Swapping side chains on a nanobody against a phosphopantetheinyl transferase

How does a binder hold a surface where greasy aromatic rings sit directly beside charges of both signs? Rings want flat, oily partners; each charge wants its opposite, and resents its own kind. That is the problem posed by this site on a 4'-phosphopantetheinyl transferase family protein from an unclassified Bradyrhizobium. Enzymes of this family attach the phosphopantetheine arm to carrier proteins. The binder is a nanobody, and its residues are numbered straight along the chain, not by an antibody scheme. The structures and the binding effects are all computed by a model, not measured, so whether any of these designs really binds is unknown.

Target sequence: MTSPEAAPLSPPIAGAIHVWLAPLADVPINGAAAVLAPDEREQASRFVSASLTRRFICKRATLRQILASYARTRAADIAFGASAQGKPFLLGRDGAASPLEFNASDAGEHMLVAIAMQRPIGVDIETIRQIEQADDIIQQHFSVIERATYRRLRPEQRLLAFFTGWTRKEAYIKAIGLGLHLPLNSFSVAIDPAEPARLIEIDGSPTKAAEWTLLPIKVPNGHVGAVVARGLISNCQVGIWPSQ
Starting binder sequence: EVQLQASGGGFVQPGGSLRLSCAASGYLYGYYAVGWFRQAPGKEREFVSAIILGPNPITYYADSVKGRFTISRDNSKNTVYLQMNSLRAEDTATYYCAPKKGPFFLEDEEEYEYWGQGTQVTVSS

The two are predicted to dock like this:
Amino acid sequence: MTSPEAAPLSPPIAGAIHVWLAPLADVPINGAAAVLAPDEREQASRFVSASLTRRFICKRATLRQILASYARTRAADIAFGASAQGKPFLLGRDGAASPLEFNASDAGEHMLVAIAMQRPIGVDIETIRQIEQADDIIQQHFSVIERATYRRLRPEQRLLAFFTGWTRKEAYIKAIGLGLHLPLNSFSVAIDPAEPARLIEIDGSPTKAAEWTLLPIKVPNGHVGAVVARGLISNCQVGIWPSQ
Amino acid sequence: EVQLQASGGGFVQPGGSLRLSCAASGYLYGYYAVGWFRQAPGKEREFVSAIILGPNPITYYADSVKGRFTISRDNSKNTVYLQMNSLRAEDTATYYCAPKKGPFFLEDEEEYEYWGQGTQVTVSS
């Protein structure tokens, strides 16, 4: 039986971020459902299948439990706001935006949650699967630099490069929080998995790109993960949720 | 936090037109596409059309609806439209819309997490 109160966690120190890898397959459903807010329970009732309902409940409960450990409150008492563009953020007890910033992503039976203090952060995880139109999607959505790299790769390298590039681009877009107001081809990330992860340029400017840090996140086989945060990341602590 | 609601269904004669709306009641942050699917009684849900959102939207259509259906987005609202022209009896179905996180696997219904209530389209003489 999972306790509704998780052990307290200290927030990341200056220059650090925390990233949690959370498995979703074995989350106890009844305990998870109990920590959802009323509007989230209503959302859960709208899914067309039990599988989708379970996945939503498990993802939301896990996110609430992680945030509650940092906020020193009950998971059910976590409150969310949204930016003008819809990026969710944590509300403090006073109803103002919390300095604890987070972002979450899930793929398959895994969820990433990235945590930072007072700095924009974005995270993404993707399942690597065959995609028939990868070349066309690269041509239509990726930057000139990324397209050139993709074409130079051997055909057997391209699937991984596609998801590597997408995951890194998505992490940046989520960190920025502008949603689809940011053209995907207006910035470049390193997409060759054999090369160091980085943000190459933003609107043609390597200087703007250098204001952000992009790191790969070690995730289970068959997936790729990435995190982006404003400024330098001197320490990226990755853990498995729940902690021992 | 996000819900997409399909509306605009109704009864129409063969050869007629109908416009469906897919309105967001929350934020589409983290979603890159909206897909339309349909389900006739006794059949599996099938892909109809999808739009990749953003300043340069890209549209996709099932072969059965190409040239007759047009998907679009209203820039002033969080609403995606499916304009259905030259309707046929086989277009009779409940139509659903849902958001998609990436620009890939647009035809795979399992890749869409949220499904709102559908809207009925009936094409009959």

On the target, I131, I137, F162, F163 and W166 supply the oily part. Around them lie the acids D106, E126, D136 and E170 and the bases K59, R60 and R129. In the starting binder, F104 of CDR3 sits among the rings, and Y32 of CDR1 lies against W166 and hydrogen-bonds to E170. E111 and E113 of CDR3 form salt bridges with R129 and K59, while Y29 of CDR1 runs along G86, K87 and P88. This is the first working design.

Problem: Is this binder improved by F105W together with E113D?
Solution: It appears not; predicted binding stays about the same, and the working design stands. In CDR3, F105 touches the target's R129, I131 and F163. W105 keeps all three, adds T127 and hydrogen-bonds to the backbone of Q130. E113 gives up its salt bridge with K59 when it becomes D113, which only grazes F47. The gain at one position may offset the loss at the other.

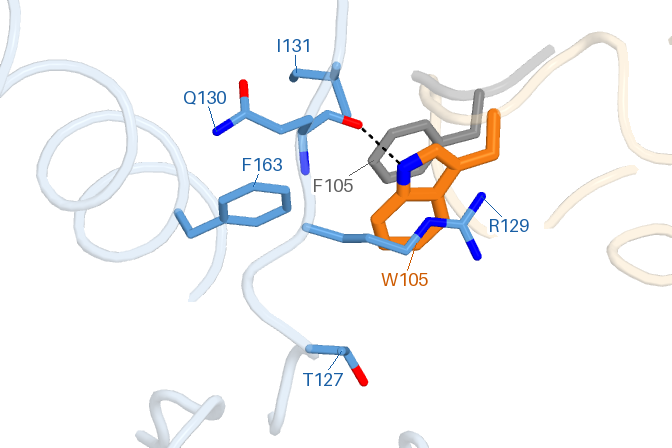
F105W on the binder (old side chain gray, new one orange), with T127, R129, Q130, I131 and F163 of the target in blue. Only one of the repeated predictions is pictured each time, with dashes for its possible hydrogen bonds; the discussion ignores those that don't recur across predictions.

Problem: Would Y32W, I58R and G102R, made together, hurt how this binder sticks to the target?
Solution: No, they should help; the variant is predicted to be better and becomes the working design. W32 keeps Y32's contacts with W166, E170, L180 and L184, including the hydrogen bond to E170, but loses I173. In CDR2, I58 touches Q140 and H141, and R58 only Q140. In CDR3, G102 merely brushes W166, whereas R102 forms a salt bridge with E126 and hydrogen-bonds to the backbone of D106 and I125. Elsewhere, F104 gains I137, and Y29 trades K174 for Q85 and G179. A positive charge facing E126 is a likely contributor, but nothing here separates the three swaps.

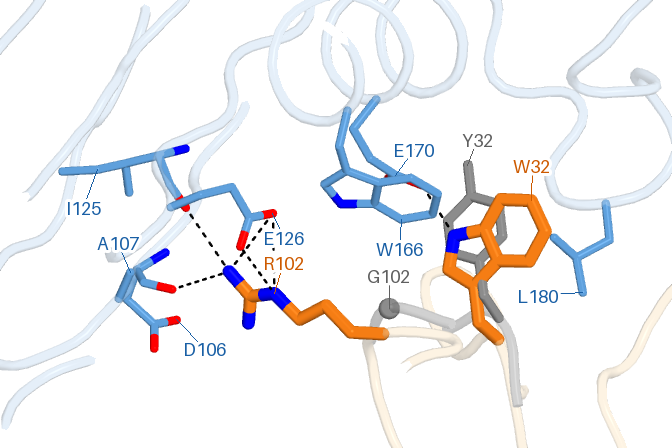
Y32W and G102R on the binder, with D106, A107, I125, E126, W166, E170 and L180 of the target.

Problem: Any binding penalty from R102Y, F104T and E111I, all in CDR3?
Solution: Yes, a large one is predicted, and the working design stays. Before the swaps, R102 pairs with E126, F104 touches I131, I137, F162, F163 and W166, and E111 pairs with R129. Afterward the model offers no placement it trusts, so the new contacts can't be read. The variant removes two charges that had opposite partners and one aromatic ring, which probably matters, but the shares can't be divided.

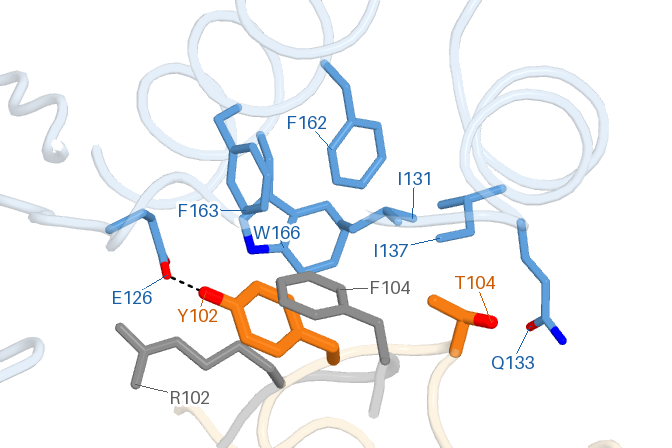
R102Y and F104T on the binder, with E126, I131, Q133, I137, F162, F163 and W166 of the target.

Problem: Does Y27H with E113L compromise binding relative to the working design?
Solution: No, the variant is predicted to match it, and nothing is carried forward. At 27, in CDR1, tyrosine and histidine both rest on the target's G86. At 113, the salt bridge with K59 disappears and L113 leans on F47 instead. An oily contact may be making up for the lost charge pair.

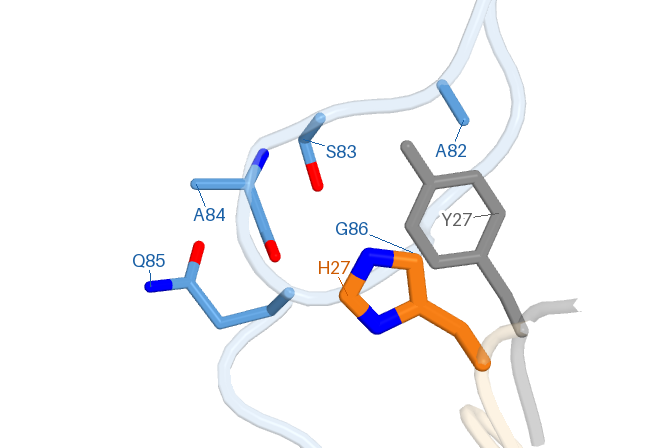
Y27H on the binder, with A82, S83, A84, Q85 and G86 of the target.

Problem: Rate R102K with F104M: helps, hurts, or neutral?
Solution: Hurts, by prediction; the variant is plainly worse and is dropped. K102 keeps the salt bridge with E126 but loses R102's hydrogen bonds to the backbone of D106 and I125. M104 still touches I131, I137, F162 and W166, but no longer F163. Charge and oiliness are both roughly preserved, so the loss probably comes from the missing hydrogen bonds, the missing ring, or both.

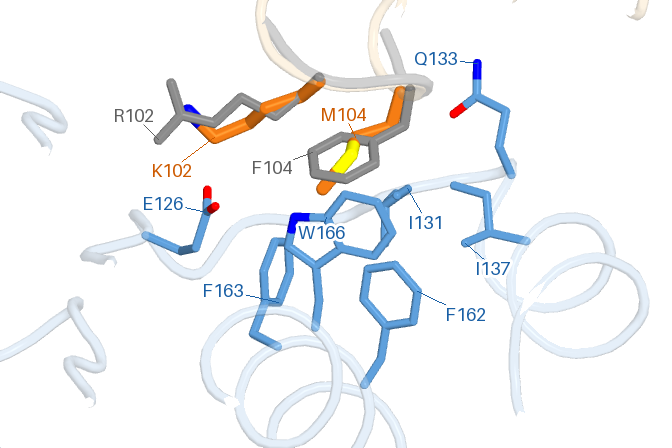
F104M and R102K on the binder, with E126, I131, Q133, I137, F162, F163 and W166 of the target.

Problem: Say whether E110N hurts or helps the binder's binding to the target.
Solution: Neither; binding is predicted to be about the same, and the working design keeps E110. This CDR3 glutamate has no lasting contact with the target, and N110 only skims L52. With so little touching before or after, a flat result is what one would expect.

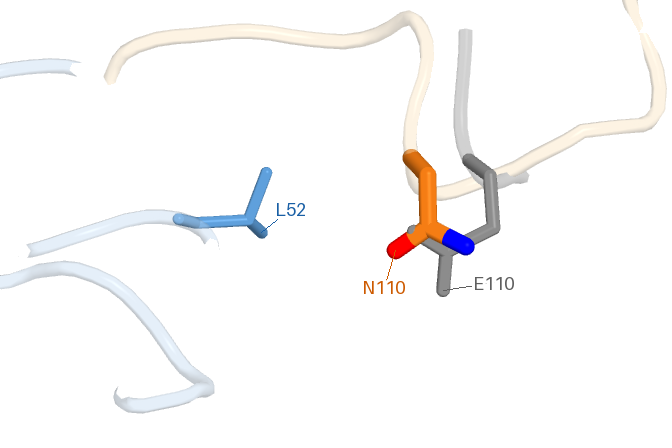
E110N on the binder, with L52 of the target.

Problem: Is this binder improved by W32A, R102K and Y114N?
Solution: It appears not; predicted binding worsens by a wide margin, and the working design is kept. W32 touches W166, E170, L180 and L184, while A32 holds nothing steadily. K102 keeps its salt bridge with E126 and meets W166, but loses the backbone hydrogen bonds. Y114, in CDR3, touches Q43 and F47, and N114 touches neither. The whole binder also settles differently: Y29 reaches H181 but leaves G86 and K87. Alanine is probably too small to replace a tryptophan's contacts, though three swaps share this result.

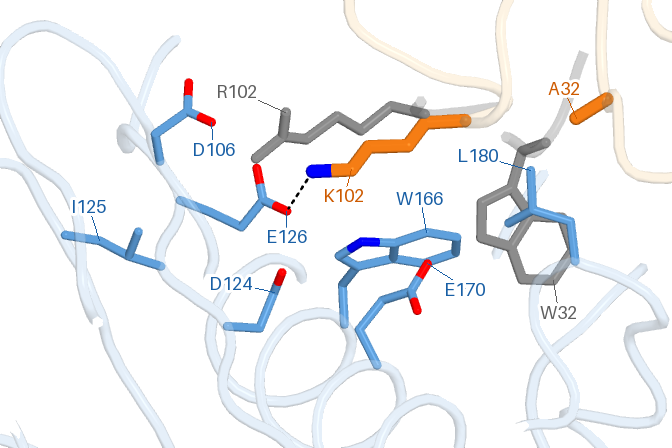
R102K and W32A on the binder, with D106, D124, I125, E126, W166, E170 and L180 of the target.

Problem: Would Y27N, Y31K and G54Y hurt how this binder sticks to the target?
Solution: No, likely no real effect; the variant is predicted to rank level with the working design, which stays. N27 brushes A84 and Q85 where Y27 rested on G86. Residue 31, also in CDR1, just grazes L180 as either tyrosine or lysine. In CDR2, Y54 makes firmer contact with L180 than G54 does, and its backbone hydrogen-bonds to H141. Against that, Y29 loses P88 and E113 loses its salt bridge with K59. Gains and losses may simply cancel.

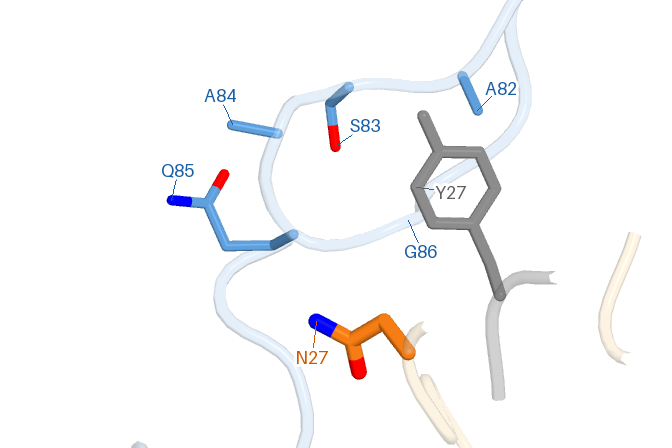
Y27N on the binder, with A82, S83, A84, Q85 and G86 of the target.

Problem: Any binding penalty from R58H?
Solution: None, and no bonus either, by prediction; the working design keeps R58. Here the swap stands alone, so the reading is cleaner. R58 rests against the target's Q140, and H58 does the same while adding a hydrogen bond to it. Both side chains are polar, which probably suits a polar neighbor equally well.

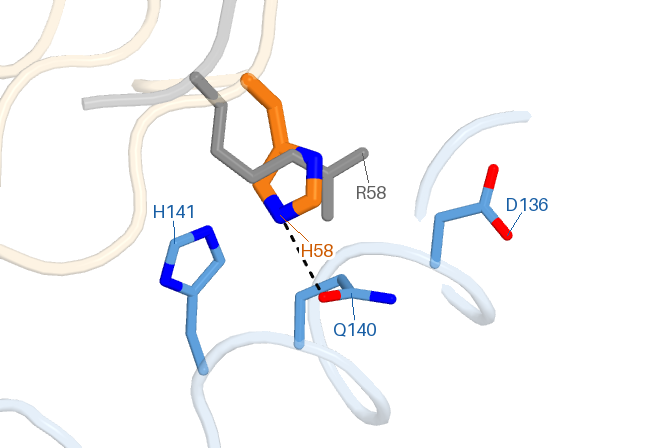
R58H on the binder, with D136, Q140 and H141 of the target.

Problem: Does the trio Y27N, W32I and F104W compromise binding relative to the working design?
Solution: No, it is predicted to match it, and the working design is unchanged. N27 only skims A84, Q85 and G86. I32 holds on to W166 but loses E170, L180 and L184. W104 keeps every contact of F104 and adds E126. Elsewhere, the binder's D108 loses a salt bridge with R129. The larger ring at 104 may be compensating for the smaller side chain at 32, but the trio doesn't prove it.

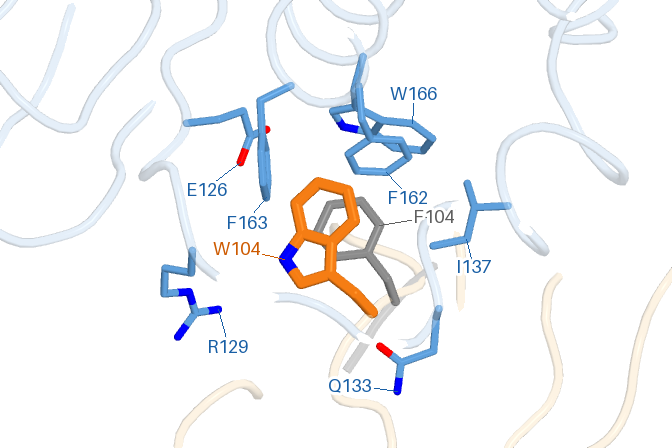
F104W on the binder, with E126, R129, Q133, I137, F162, F163 and W166 of the target.

Problem: Rate G54S with R102S: helps, hurts, or neutral?
Solution: Hurts; the variant is predicted to be worse, and the working design stays. Residue 54 has only a glancing contact either way, with L180 as glycine and H181 as serine. S102 touches W166 but loses the salt bridge with E126 and the hydrogen bonds to the backbone of D106 and I125. K101 picks up a salt bridge with D106, evidently not enough to compensate. Serine carries no charge to answer E126, which is the likelier cause.

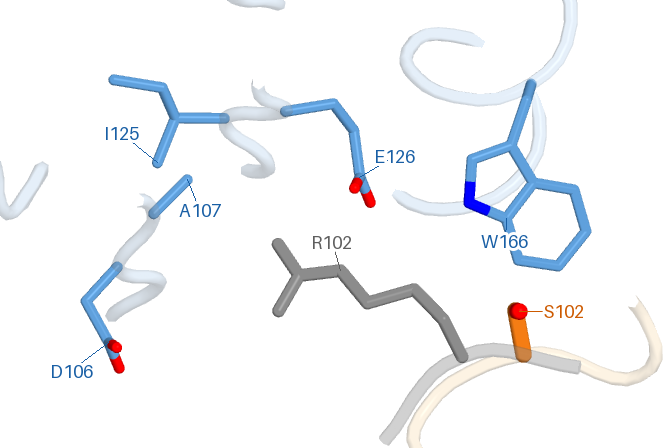
R102S on the binder, with D106, A107, I125, E126 and W166 of the target.

Problem: Say whether W32Y, R102N and E111F hurt or help the binder's binding to the target.
Solution: They hurt, by prediction; the variant is worse, and the working design holds. Y32 keeps W166 and the hydrogen bond to E170 but loses L180 and L184. N102 touches W166 and gives up everything R102 had with D106, I125 and E126. F111 lies against R129, where E111 formed a salt bridge. Two charged side chains become neutral, which probably costs something, though a new K101 salt bridge with D106 pulls the other way.

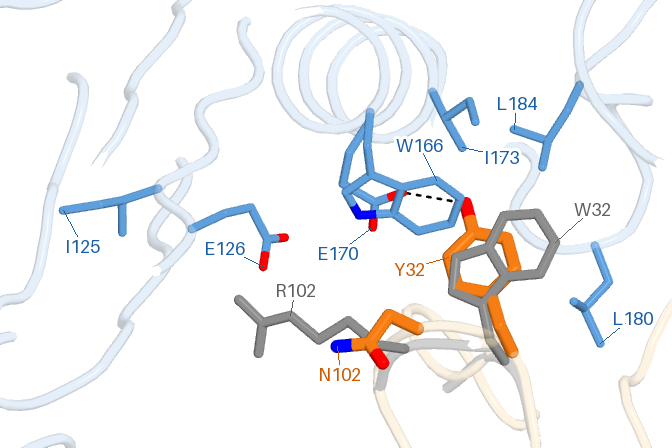
W32Y and R102N on the binder, with I125, E126, W166, E170, I173, L180 and L184 of the target.

Problem: Is this binder improved by Y27I with F104H?
Solution: It appears not; predicted binding worsens, and the working design remains. I27 moves from G86 to neighboring Q85. H104 keeps I131, I137, F162 and W166 but loses F163. Histidine is aromatic but more polar than phenylalanine, so it is probably less at home among oily residues. The part played by I27 stays open.

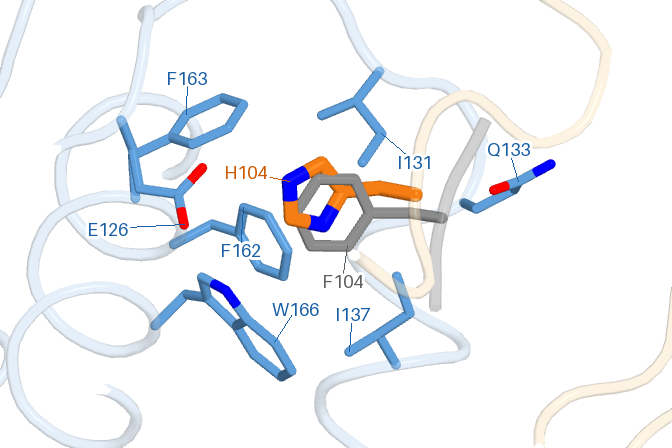
F104H on the binder, with E126, I131, Q133, I137, F162, F163 and W166 of the target.

Problem: Would Y27E with F105S hurt how this binder sticks to the target?
Solution: No, it should help, actually; the variant is predicted to be better and becomes the working design. Yet E27 only brushes A84 and Q85, where Y27 rested on G86. S105 skims R129, I131 and Q133, where F105 sat firmly on R129, I131 and F163. F104 gains R129, while D108 loses its salt bridge with that same residue. The contacts don't account for the gain, and the two swaps aren't separated.

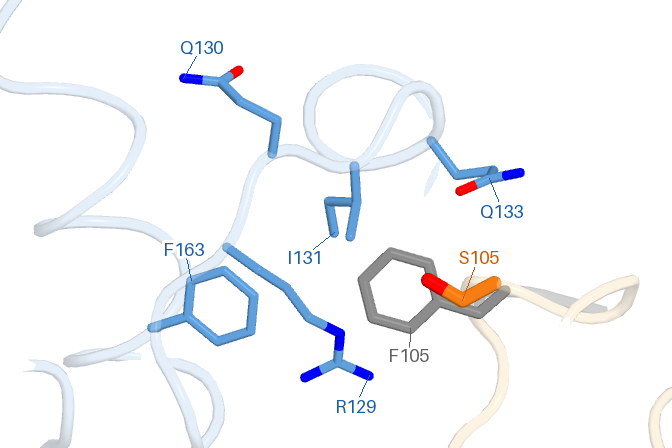
F105S on the binder, with R129, Q130, I131, Q133 and F163 of the target.

Problem: Any binding penalty from I52T, in CDR2?
Solution: None; it's a bonus, by prediction, and T52 joins the working design. Neither isoleucine nor threonine at 52 touches the target steadily, so no direct contact explains the gain. The changes lie elsewhere: W32 reaches H141, R45 reaches V48, R58 reaches D136, and Y114 loses F47. An arginine meeting an acid is favorable chemistry and may be part of the answer.

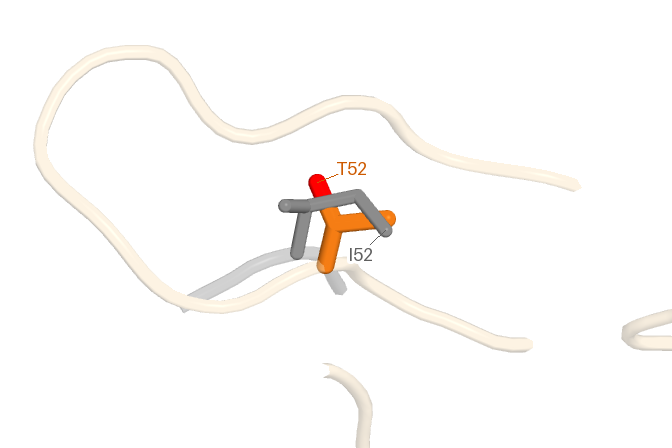
I52T on the binder, with no target residue close enough to be drawn.

Problem: Does the set R58S, R102G and S105Y compromise binding relative to the working design?
Solution: Yes, it is predicted to compromise it severely, and the working design stands. R58 has a salt bridge with D136, while S58 has only a hydrogen bond to Q140. G102 grazes W166 and loses R102's links to D106, I125 and E126. Y105 gains contacts with R129, Q130, I131 and F163, plus a hydrogen bond to the backbone of R129, in place of the S105 backbone's hydrogen bond to Q133. Losing two positive charges that face acids probably outweighs what the tyrosine brings.

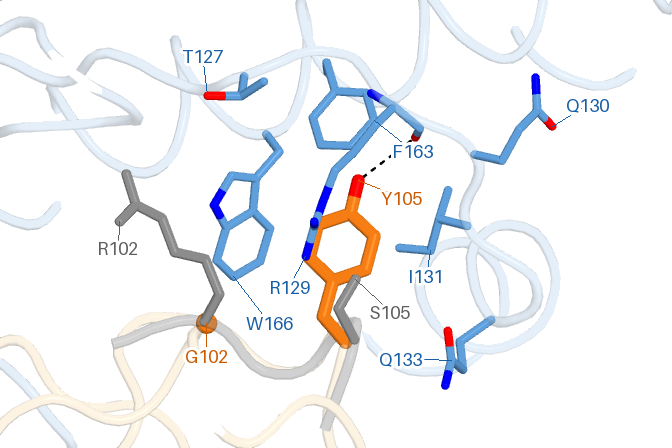
S105Y and R102G on the binder, with T127, R129, Q130, I131, Q133, F163 and W166 of the target.

Problem: Rate N56G, F104G and Y114N: helps, hurts, or neutral?
Solution: Hurts, and badly, by prediction; the working design is kept. N56, in CDR2, grazes Q140, and G56 touches nothing steadily. F104 reaches R129, I131, Q133, I137, F162, F163 and W166, while G104 barely meets I137. Residue 114 exchanges Q43 for F47. The binder shifts on the surface, and W32 loses W166. Glycine has no side chain to put among the rings, which is probably a large part of the loss.

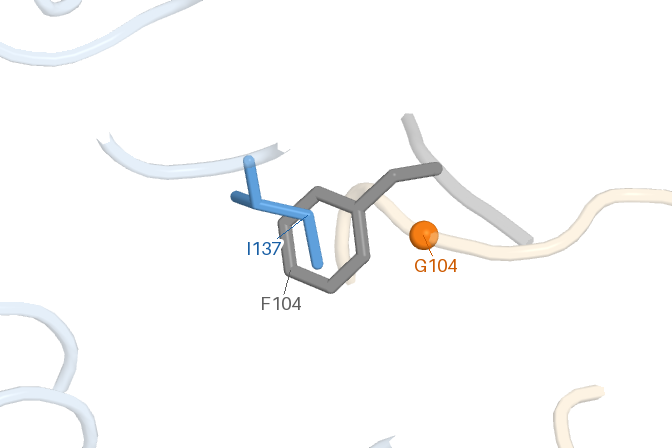
F104G on the binder, with the old binder laid onto the new pose and I137 of the target.

The best design overall is therefore the working design that took up I52T. It differs from the start by Y27E, Y32W, I52T, I58R, G102R and F105S, and is predicted to bind far better than the start.

Final binder sequence: EVQLQASGGGFVQPGGSLRLSCAASGELYGYWAVGWFRQAPGKEREFVSAITLGPNPRTYYADSVKGRFTISRDNSKNTVYLQMNSLRAEDTATYYCAPKKRPFSLEDEEEYEYWGQGTQVTVSS

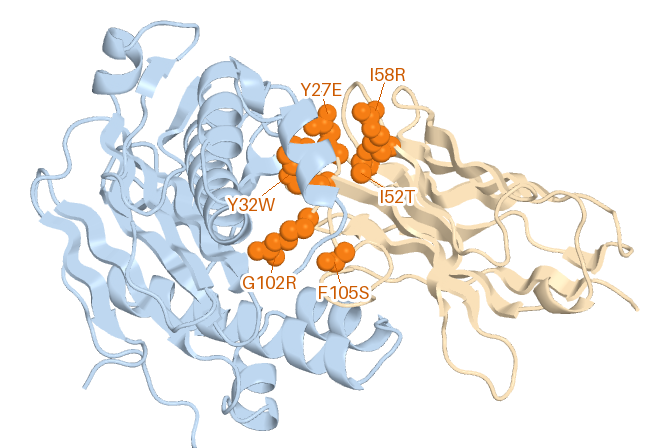
The whole final complex, target pale blue and binder pale orange, with the side chains that differ from the start as orange spheres.

What does this target want from a binder? The predictions favor an aromatic, oily side chain at 104, among I131, I137, F162, F163 and W166. Phenylalanine serves, and tryptophan appears in a variant that holds level. Methionine, histidine, threonine and glycine all appear in variants that lose, though always with other swaps.

At 102 they favor arginine, which pairs with E126 and also hydrogen-bonds to the backbone of D106 and I125. Every replacement tried after it arrived, lysine included, sits in a losing variant, again never alone. At 32 a large aromatic looks best, set against W166 and E170; isoleucine gets by only alongside F104W, and alanine falls within a heavy loss. E111, opposite R129, is worth keeping, since both variants that replace it do worse.

Other positions are more forgiving. Position 58 takes arginine or histidine when Q140 is the neighbor, and arginine looks more useful once it reaches D136. Position 27 accepts several polar side chains, and 110 seems to matter little. The K59 salt bridge from E113 can be lost without a visible penalty. Serine at 105 and threonine at 52 come with gains that their own contacts don't explain, a reminder that touching more of the target isn't always predicted to be better.

What to avoid, then, is a small or polar side chain among the rings at 104, and a neutral one facing E126 at 102.